# An antibody Fv against a bacterial KTSC domain

The starting design is an antibody Fv whose heavy chain (HC) and light chain (LC) lie across the helices and an adjoining loop of a bacterial KTSC domain-containing protein.

Target: MEKYLNKSGNSGVEAYDIGLDYIKVKFKTSSLIYVYTYKIPGVREVNLMKGLAQQGLGLSTYISQHIKTNFERTE

Starting design: VH: QVQLVQSGAEVKKPGASVKVSCKASGYTFTYNDMHWVRQAPGQGLEWMGEIFPANGKTNYNEKFNTRVTMTRDTSTSTVYMELSSLRSEDTAVYYCVLDIVDENGYLMDYWGQGTTVTVSS VL: DIQLTQSPSFLSASVGDRVTITCSASTSISYAEWYQQKPGKAPKLLIYTGSKLASGVPSRFSGSGSGTEFTLTISSLQPEDFATYYCHQSRYYPYTFGQGTKLEIK

Co-folded model of the target and the binder:
């Protein structure tokens, strides 16, 4: 997994992994890895999340405001 | 201050190709994918495909898969859409389209001004 | 491809009216987007993730629905709202749009 740059300094996201049709997100306070896929939440949302992850800014906020619990699975 | 500025109108004959450019500014070009959408006169909207500027990877609508090529130039922050083997039904306005999450976490879309392509014999 | 079918295709209404446009998807999708387009202009995003207003969109616009049935509502029609409205899905490739609903002044 790649380290989230956390440009704000206060994000709950620790790391992420970008694949062809998914993004995996690791949060600082959880042992689980959250898997967001083109199936759930869908193509546009996953592609936006990949961009936010690479920017290192806004990913945690976007998840909390729009995605919420709409992930396919945890690992 | 995000802007998408497209190349000018084109008149083409059937069988020719057209290449439309879209120059982006006001954001980091490689962070967001760019889409192309077209609209024939008096008709609805049709998604053609997308390009990811970071690596140049594309996803095309299968309707155009053999005729469309999307490319980008990261040094000029420009994406290109080329449509080959033009037909009269390809007469349309072609838009580049960008989604950005703003500083408050809300989604904002940006559309280029559109490029009119006319295919006529 | 996921087909989106809007109803009605044409709607005539007066300033101050409440209007409702529906969008039916050929398969279940999580949510739809809604776009507004005025003549000679590019479309503008109104609603994303089913019910969220895009930046700068007035609160008289609202979106609802799930599964295969989605609705755009304008609670009190204003003169600037006469336009063509498109539903859109971006959950599955290829992205698709509804055929449009032209909202005309009565």
């Amino acid at each position: 997994m790649e380290k989230y740059l956390n440009k704000s300094g206060n994000s709950g996201v620790e790391a992420y992994d970008i694949g062809l049709d998914y993004i995996k997100v690791k949060f600082k306070t959880s042992s689980l890895i959250y898997v967001y896929t083109y199936k759930i939440p869908g193509v546009r949302e996953v592609n936006l999340m990949k961009g936010l992850a690479q920017q290192g800014l806004g990913l945690s906020t976007y998840i909390s405001q729009h995605i919420k619990t709409n992930f396919e699975r945890t690992e | 201050q995000v802007q998408l500025v497209q190349s000018g109108a084109e008149v083409k004959k059937p069988g020719a190709s057209v290449k439309v450019s879209c120059k982006a500014s006001g954001y980091t070009f490689t962070y967001n994918d760019m889409h192309w959408v077209r609209q024939a006169p008096g008709q609805g909207l049709e998604w053609m495909g997308e390009i990811f500027p970071a690596n140049g990877k594309t996803n095309y609508n299968e309707k155009f898969n053999t005729r469309v090529t999307m490319t980008r130039d990261t040094s000029t922050s420009t994406v290109y859409m080329e449509l080959s083997s033009l037909r009269s039904e390809d007469t349309a306005v072609y838009y580049c389209v960008l989604d950005i999450v703003d500083e408050n976490g809300y989604l904002m879309d940006y559309w280029g001004q559109g490029t009119t392509v006319t295919v006529s014999s | 491809d996921i087909q989106l079918t809007q109803s009605p295709s044409f709607l005539s209404a007066s300033v101050g009216d409440r209007v409702t446009i529906t969008c039916s998807a050929s398969t279940s999708i999580s949510y739809a987007e809604w776009y507004q387009q005025k003549p000679g202009k590019a479309p503008k995003l109104l609603i994303y993730t089913g019910s969220k207003l895009a930046s700068g969109v007035p609160s008289r616009f609202s979106g609802s629905g799930s599964g295969t049935e989605f609705t755009l509502t304008i609670s009190s029609l204003q003169p600037e709202d006469f336009a063509t409205y498109y539903c859109h899905q971006s959950r599955y490739y290829p992205y698709t749009f509804g055929q449009g609903t032209k909202l005309e002044i009565k």

Numbering is sequential along each chain, and residues without an HC or LC prefix are the target's. All structures and outcomes here are computed predictions, not laboratory measurements.

R44 forms salt bridges with HC D99 and LC E33 and a hydrogen bond with LC Y35. Beside them, the backbone of LC S90 and LC R91 pairs with that of R44 and V43. HC V101 and HC L107 cover a hydrophobic patch around L48, while LC Y48 and LC K52 flank H66.

## Trial 1: HC Y31→R / HC K57→R / LC E33→A

Assuming the binder acquires these edits, the complex is predicted to be far less stable. No reliable pose emerges. Alanine cannot keep the salt bridge from LC E33 to R44, a plausible cause, though the loss of the HC Y31 ring against Q55 may also count. HC K57 only grazed L20.

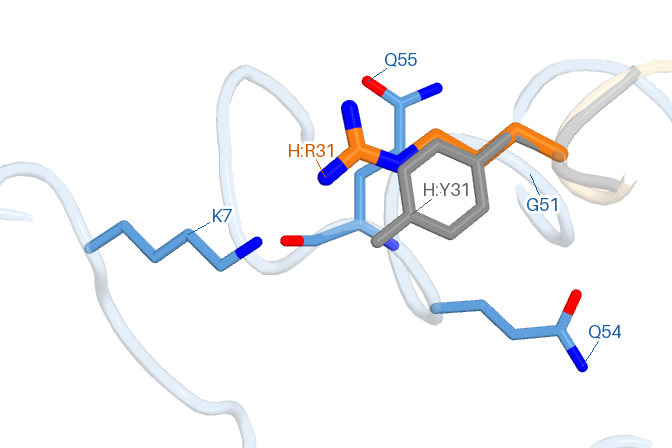
HC Y31→R near K7, G51, Q54 and Q55, laid onto the earlier pose, with the old side chain gray, the new one orange and target residues blue. Throughout, dashed lines are the polar contacts of just the one model drawn; the text counts only contacts that most of the models share.

## Trial 2: HC F52→M / LC S90→N / LC Y93→T

These edits likely disfavor complex formation. The pose shifts, and HC M52 meets I18, G19 and L20 instead of N47. LC N90 touches V43 but loses the backbone bond to R44, and LC T93 gives up the tyrosine's hold on Y38, V43 and N47. New bonds to Q54 and K50 apparently do not compensate.

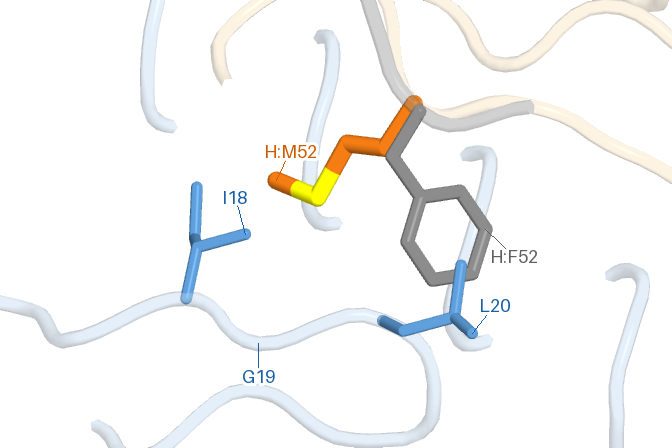
HC F52→M with I18, G19 and L20, the old binder laid onto the new pose.

## Trial 3: LC S90→L / LC Y92→F

Next to the running best, this variant is predicted to bind far worse. Its placement is uncertain. LC Y92 only brushed K39 and V43, whereas LC S90 sat directly against R44, where a branched, nonpolar leucine may not fit.

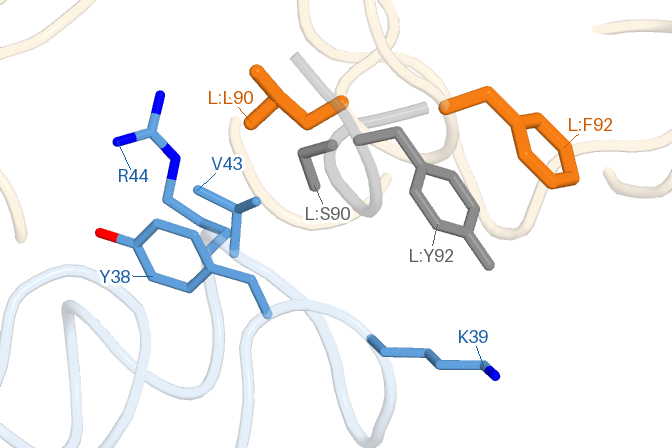
LC S90→L / LC Y92→F with Y38, K39, V43 and R44.

## Trial 4: HC P53→R / LC Y31→F / LC Y93→P

With these edits, predicted binding deteriorates sharply. The model settles on no convincing arrangement. LC F31 lacks the hydroxyl that bonded to E45, and LC P93 removes the ring against Y38 and V43. HC P53 had no lasting contact, but may have shaped its loop.

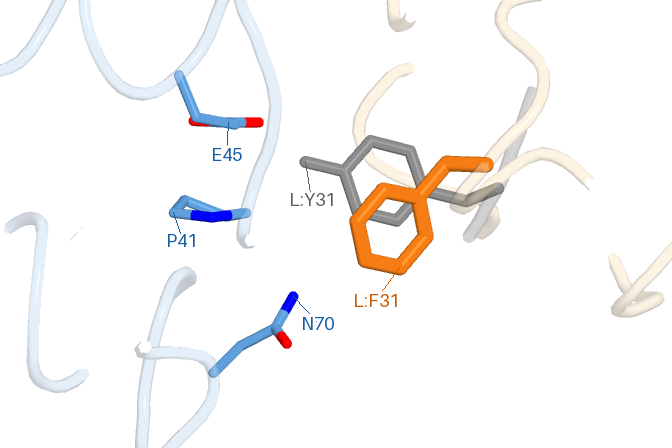
LC Y31→F near P41, E45 and N70, laid onto the earlier pose.

## Trial 5: LC Y48→H / LC S90→E

If the binder takes these edits, the complex is expected to be much less stable. No dependable pose results. Glutamate could complement R44, but its length may crowd the backbone pairing there. Histidine also puts a smaller, more polar ring against H66.

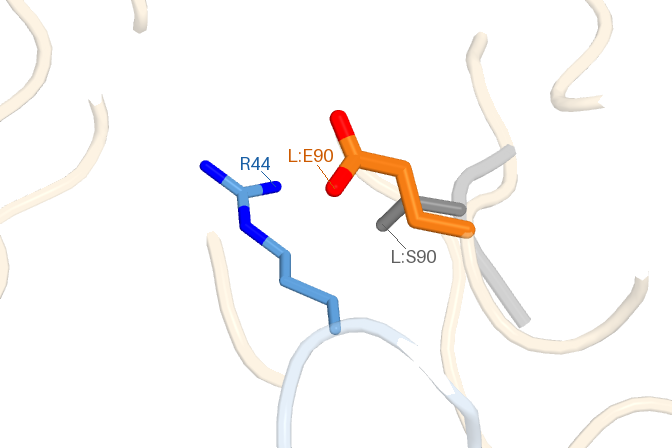
LC S90→E with R44.

## Trial 6: LC R91→V / LC Y93→F

This pair likely weighs heavily against complex formation. The pose is unresolved. LC R91 bonded to V43 through its backbone, which a β-branched valine might distort, and LC F93 cannot make the tyrosine's hydrogen bond to N47.

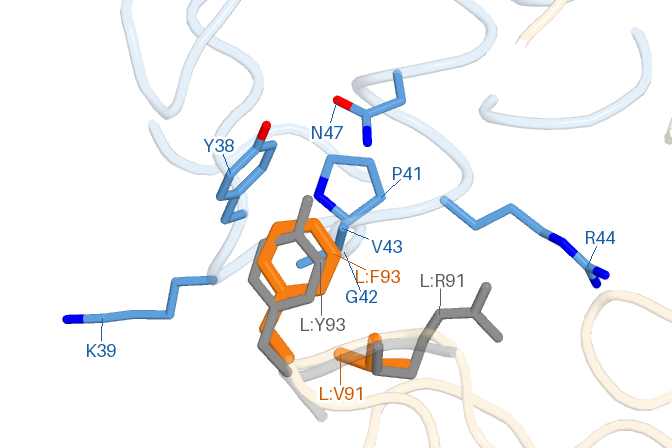
LC R91→V / LC Y93→F with Y38, K39, P41, G42, V43, R44 and N47.

## Trial 7: HC Y31→N / HC F52→Q / HC D99→W

Against the running best, this variant is modelled as binding far worse. It cannot be placed with confidence. Amides replace the rings that rested on Q55 and N47, and a bulky indole replaces a salt-bridge partner of R44. Any of these could be responsible.

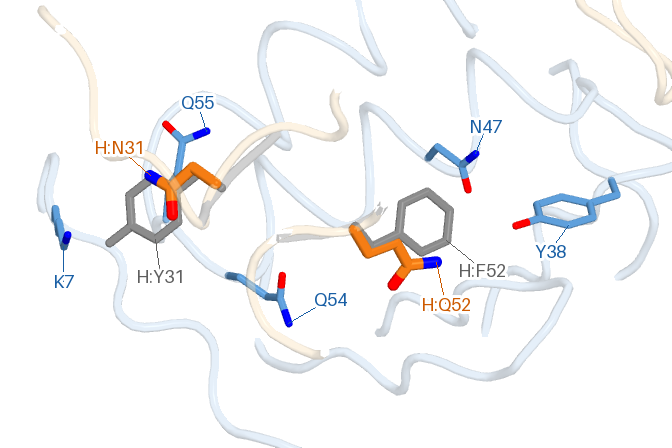
HC Y31→N / HC F52→Q near K7, Y38, N47, Q54 and Q55, laid onto the earlier pose.

## Trial 8: HC Y31→D / HC Y106→K

Here predicted binding falls far below the running best. The binder docks differently, with HC D31 making a backbone bond to K39 where the tyrosine lay against Q55. HC K106 loses its predecessor's light touch on H66. These rings may help hold the original orientation.

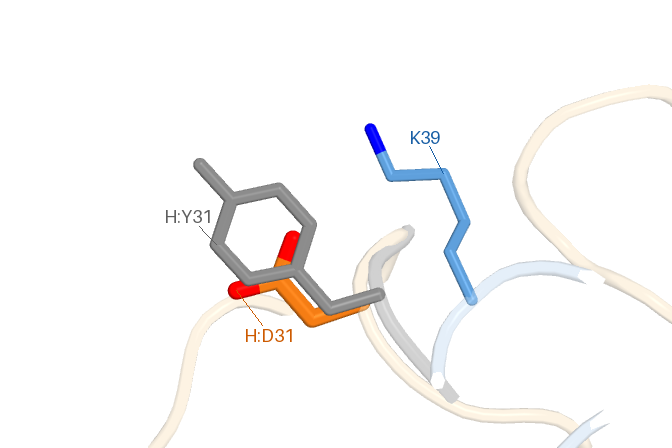
HC Y31→D with K39, the old binder laid onto the new pose.

## Trial 9: LC K52→Y / LC S90→D

Given these edits, the complex is predicted to be less stable. LC D90 keeps the backbone bond to R44 and adds a salt bridge, while LC Y52 stays against H66 and bonds to the Q65 backbone. However, LC E33 no longer packs against R44. The added carboxylate may disturb an arginine that already has acidic partners.

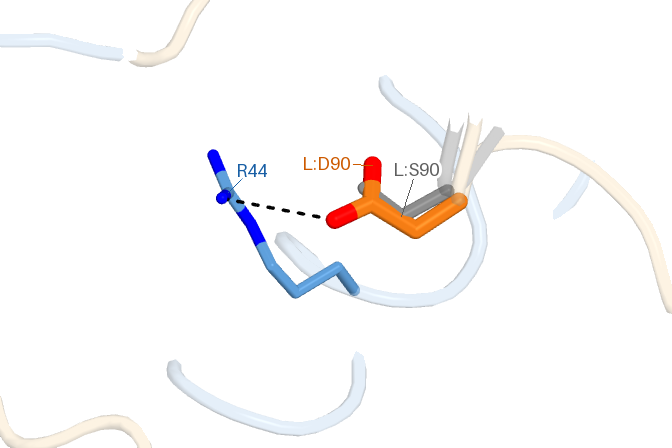
LC S90→D with R44.

## Trial 10: LC K52→S / LC R91→Q

These edits likely favor complex formation, and the variant becomes the running best. LC S52 hydrogen-bonds to H66, which the lysine merely lay against. LC Q91 keeps the backbone bond to V43, adds a hydrogen bond to the K39 backbone and rests on G42. LC Y31 also gains a bond to the P41 backbone. A neutral amide plausibly suits this loop's exposed peptide groups.

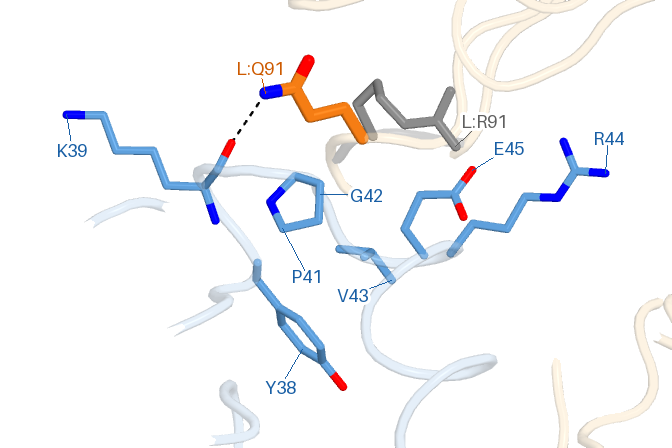
LC R91→Q with Y38, K39, P41, G42, V43, R44 and E45.

## Trial 11: HC M108→K / LC S52→K

Next to the running best, this variant is predicted to bind about equally well, and it is not carried forward. HC position 108 makes no lasting target contact either way. LC K52 trades the hydrogen bond to H66 for simple packing, which hints that LC Q91 mattered more in trial 10.

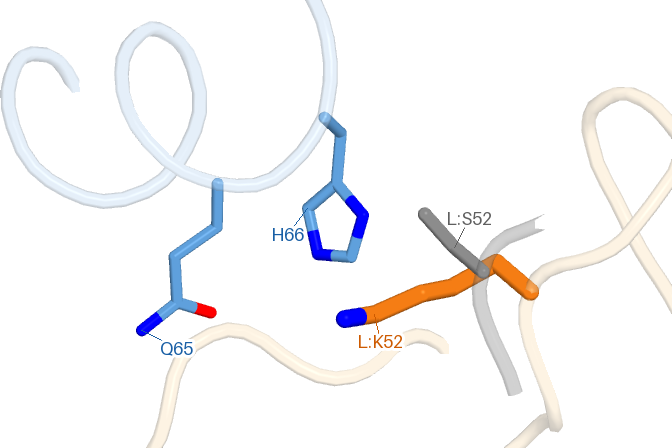
LC S52→K with Q65 and H66.

## Trial 12: HC I100→L / LC Y95→F

With this pair, predicted binding improves, and both edits are kept. HC position 100 has no stable target contact before or after. LC F95 stays against V43, though it loses the tyrosine's contact with R44. Shedding a hydroxyl beside valine may help, but the contacts do not explain the gain.

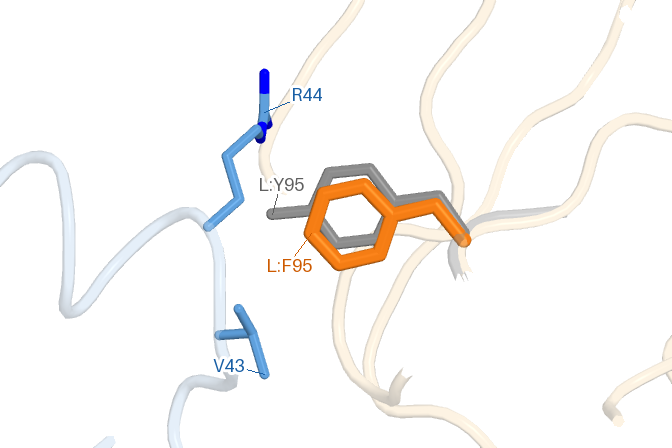
LC Y95→F with V43 and R44.

## Trial 13: LC T49→H / LC Q91→F

Assuming the binder acquires these edits, the complex is expected to be far less stable. LC H49 adds a hydrogen bond to E45 and reaches H66. LC F91 spreads over K39, P41 and G42 and keeps the backbone bond to V43, but loses the bond to K39. Extra packing may be a poor exchange for that polar partner.

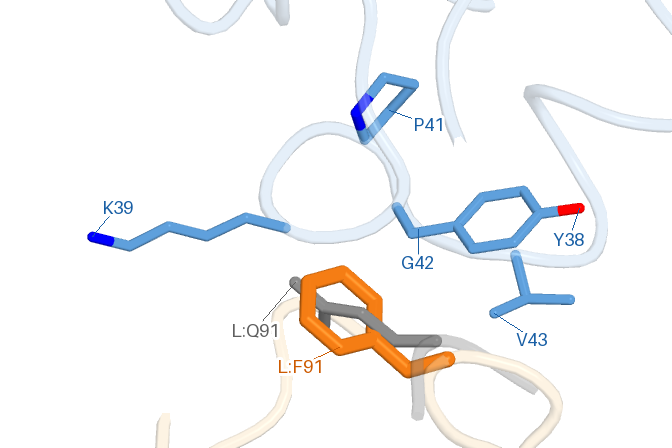
LC Q91→F with Y38, K39, P41, G42 and V43.

## Trial 14: HC F52→K / LC S52→K

These edits likely disfavor complex formation strongly. HC K52 only skims Y38 and N47, where the ring sat firmly on N47. LC K52 loses the hydrogen bond to H66 and approaches the like-charged K68, while LC contacts with Y62 and E45 lapse. Since trial 11 tolerated that lysine, suspicion falls mainly on the HC edit.

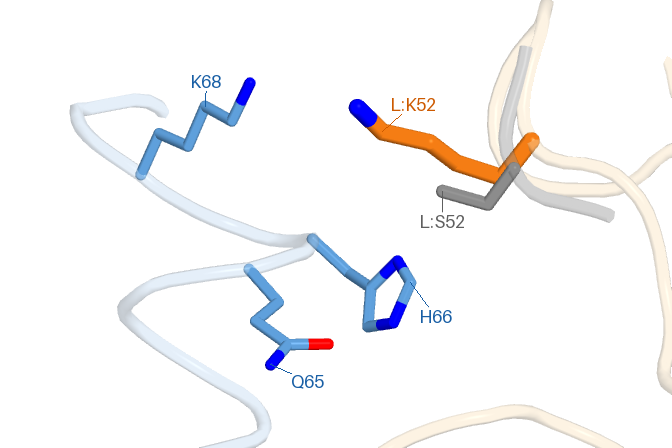
LC S52→K with Q65, H66 and K68.

## Trial 15: LC Y31→V / LC S52→T

Compared with the running best, this variant is predicted to bind worse. LC V31 loses the tyrosine's bond to the P41 backbone, probably for want of reach and a hydroxyl. LC T52 only grazes H66, and LC contacts with Y62 and E45 again lapse.

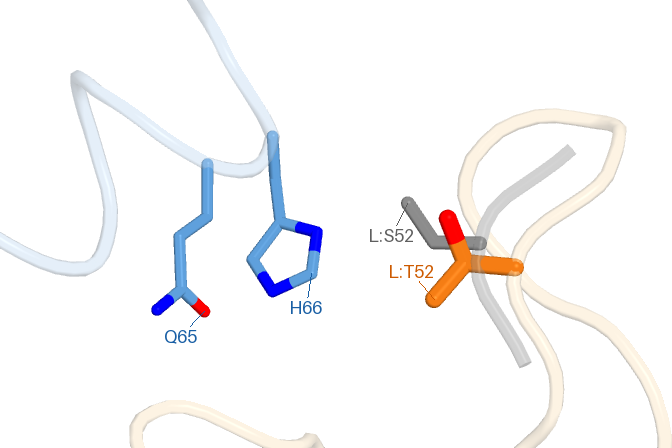
LC S52→T with Q65 and H66.

## Trial 16: HC N32→F / HC N104→D / LC S30→L

With these edits, predicted binding improves, and all are kept. HC F32 lies across L48, G51 and L52, where asparagine only brushed L48 and Q55. LC L30 reaches I40 and P41, which serine did not, and HC D104 stays peripheral, near T61 and Q65. Covering more nonpolar surface is the likely benefit, though no edit is isolated.

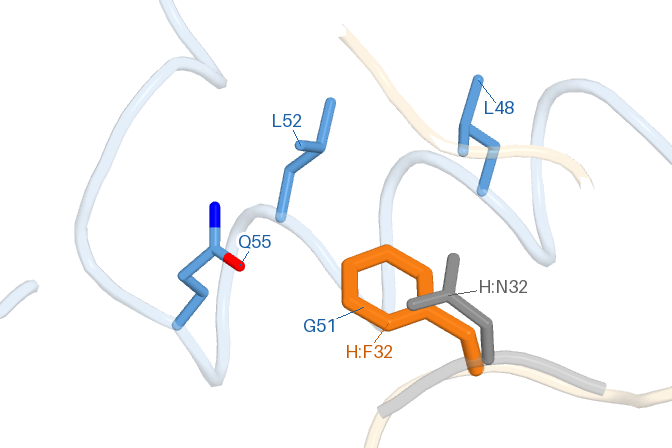
HC N32→F with L48, G51, L52 and Q55.

## The final design

The best design overall comes from trial 16 and carries HC N32→F / HC I100→L / HC N104→D / LC S30→L / LC K52→S / LC R91→Q / LC Y95→F. Its interface is modelled with confidence, and it is predicted to bind far better than the start.

Final design: VH: QVQLVQSGAEVKKPGASVKVSCKASGYTFTYFDMHWVRQAPGQGLEWMGEIFPANGKTNYNEKFNTRVTMTRDTSTSTVYMELSSLRSEDTAVYYCVLDLVDEDGYLMDYWGQGTTVTVSS VL: DIQLTQSPSFLSASVGDRVTITCSASTSILYAEWYQQKPGKAPKLLIYTGSSLASGVPSRFSGSGSGTEFTLTISSLQPEDFATYYCHQSQYYPFTFGQGTKLEIK

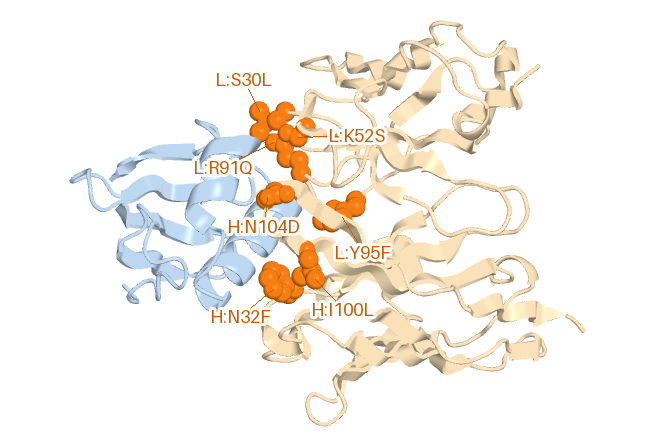
The whole final complex, with the target pale blue, the binder pale orange and side chains that differ from the start as orange spheres.

## What this target wants from a binder

Because edits came in groups, single-position preferences are inferences. At R44, the predictions favor an acidic LC E33 and a small LC S90, with backbone pairing from LC positions 90 and 91 to R44 and V43. Along the K39–G42 loop, they favor hydrogen-bonding side chains, LC Q91 and LC Y31, to meet the backbone.

Nonpolar surfaces call for nonpolar cover: HC F32, HC V101 and HC L107 around L48 and L52, LC L30 at I40 and P41, and the rings of LC Y93 and LC F95 at V43. The predictions also favor keeping aromatic HC Y31 at Q55, HC F52 at N47 and LC Y48 at Y62 and H66. Nearby, LC position 52 appears to accept serine or lysine.

The changes to avoid are enlarging LC S90, even with an acid, putting a hydrophobe at LC position 91, and stripping the interface of its rings or of the acidic partners of R44.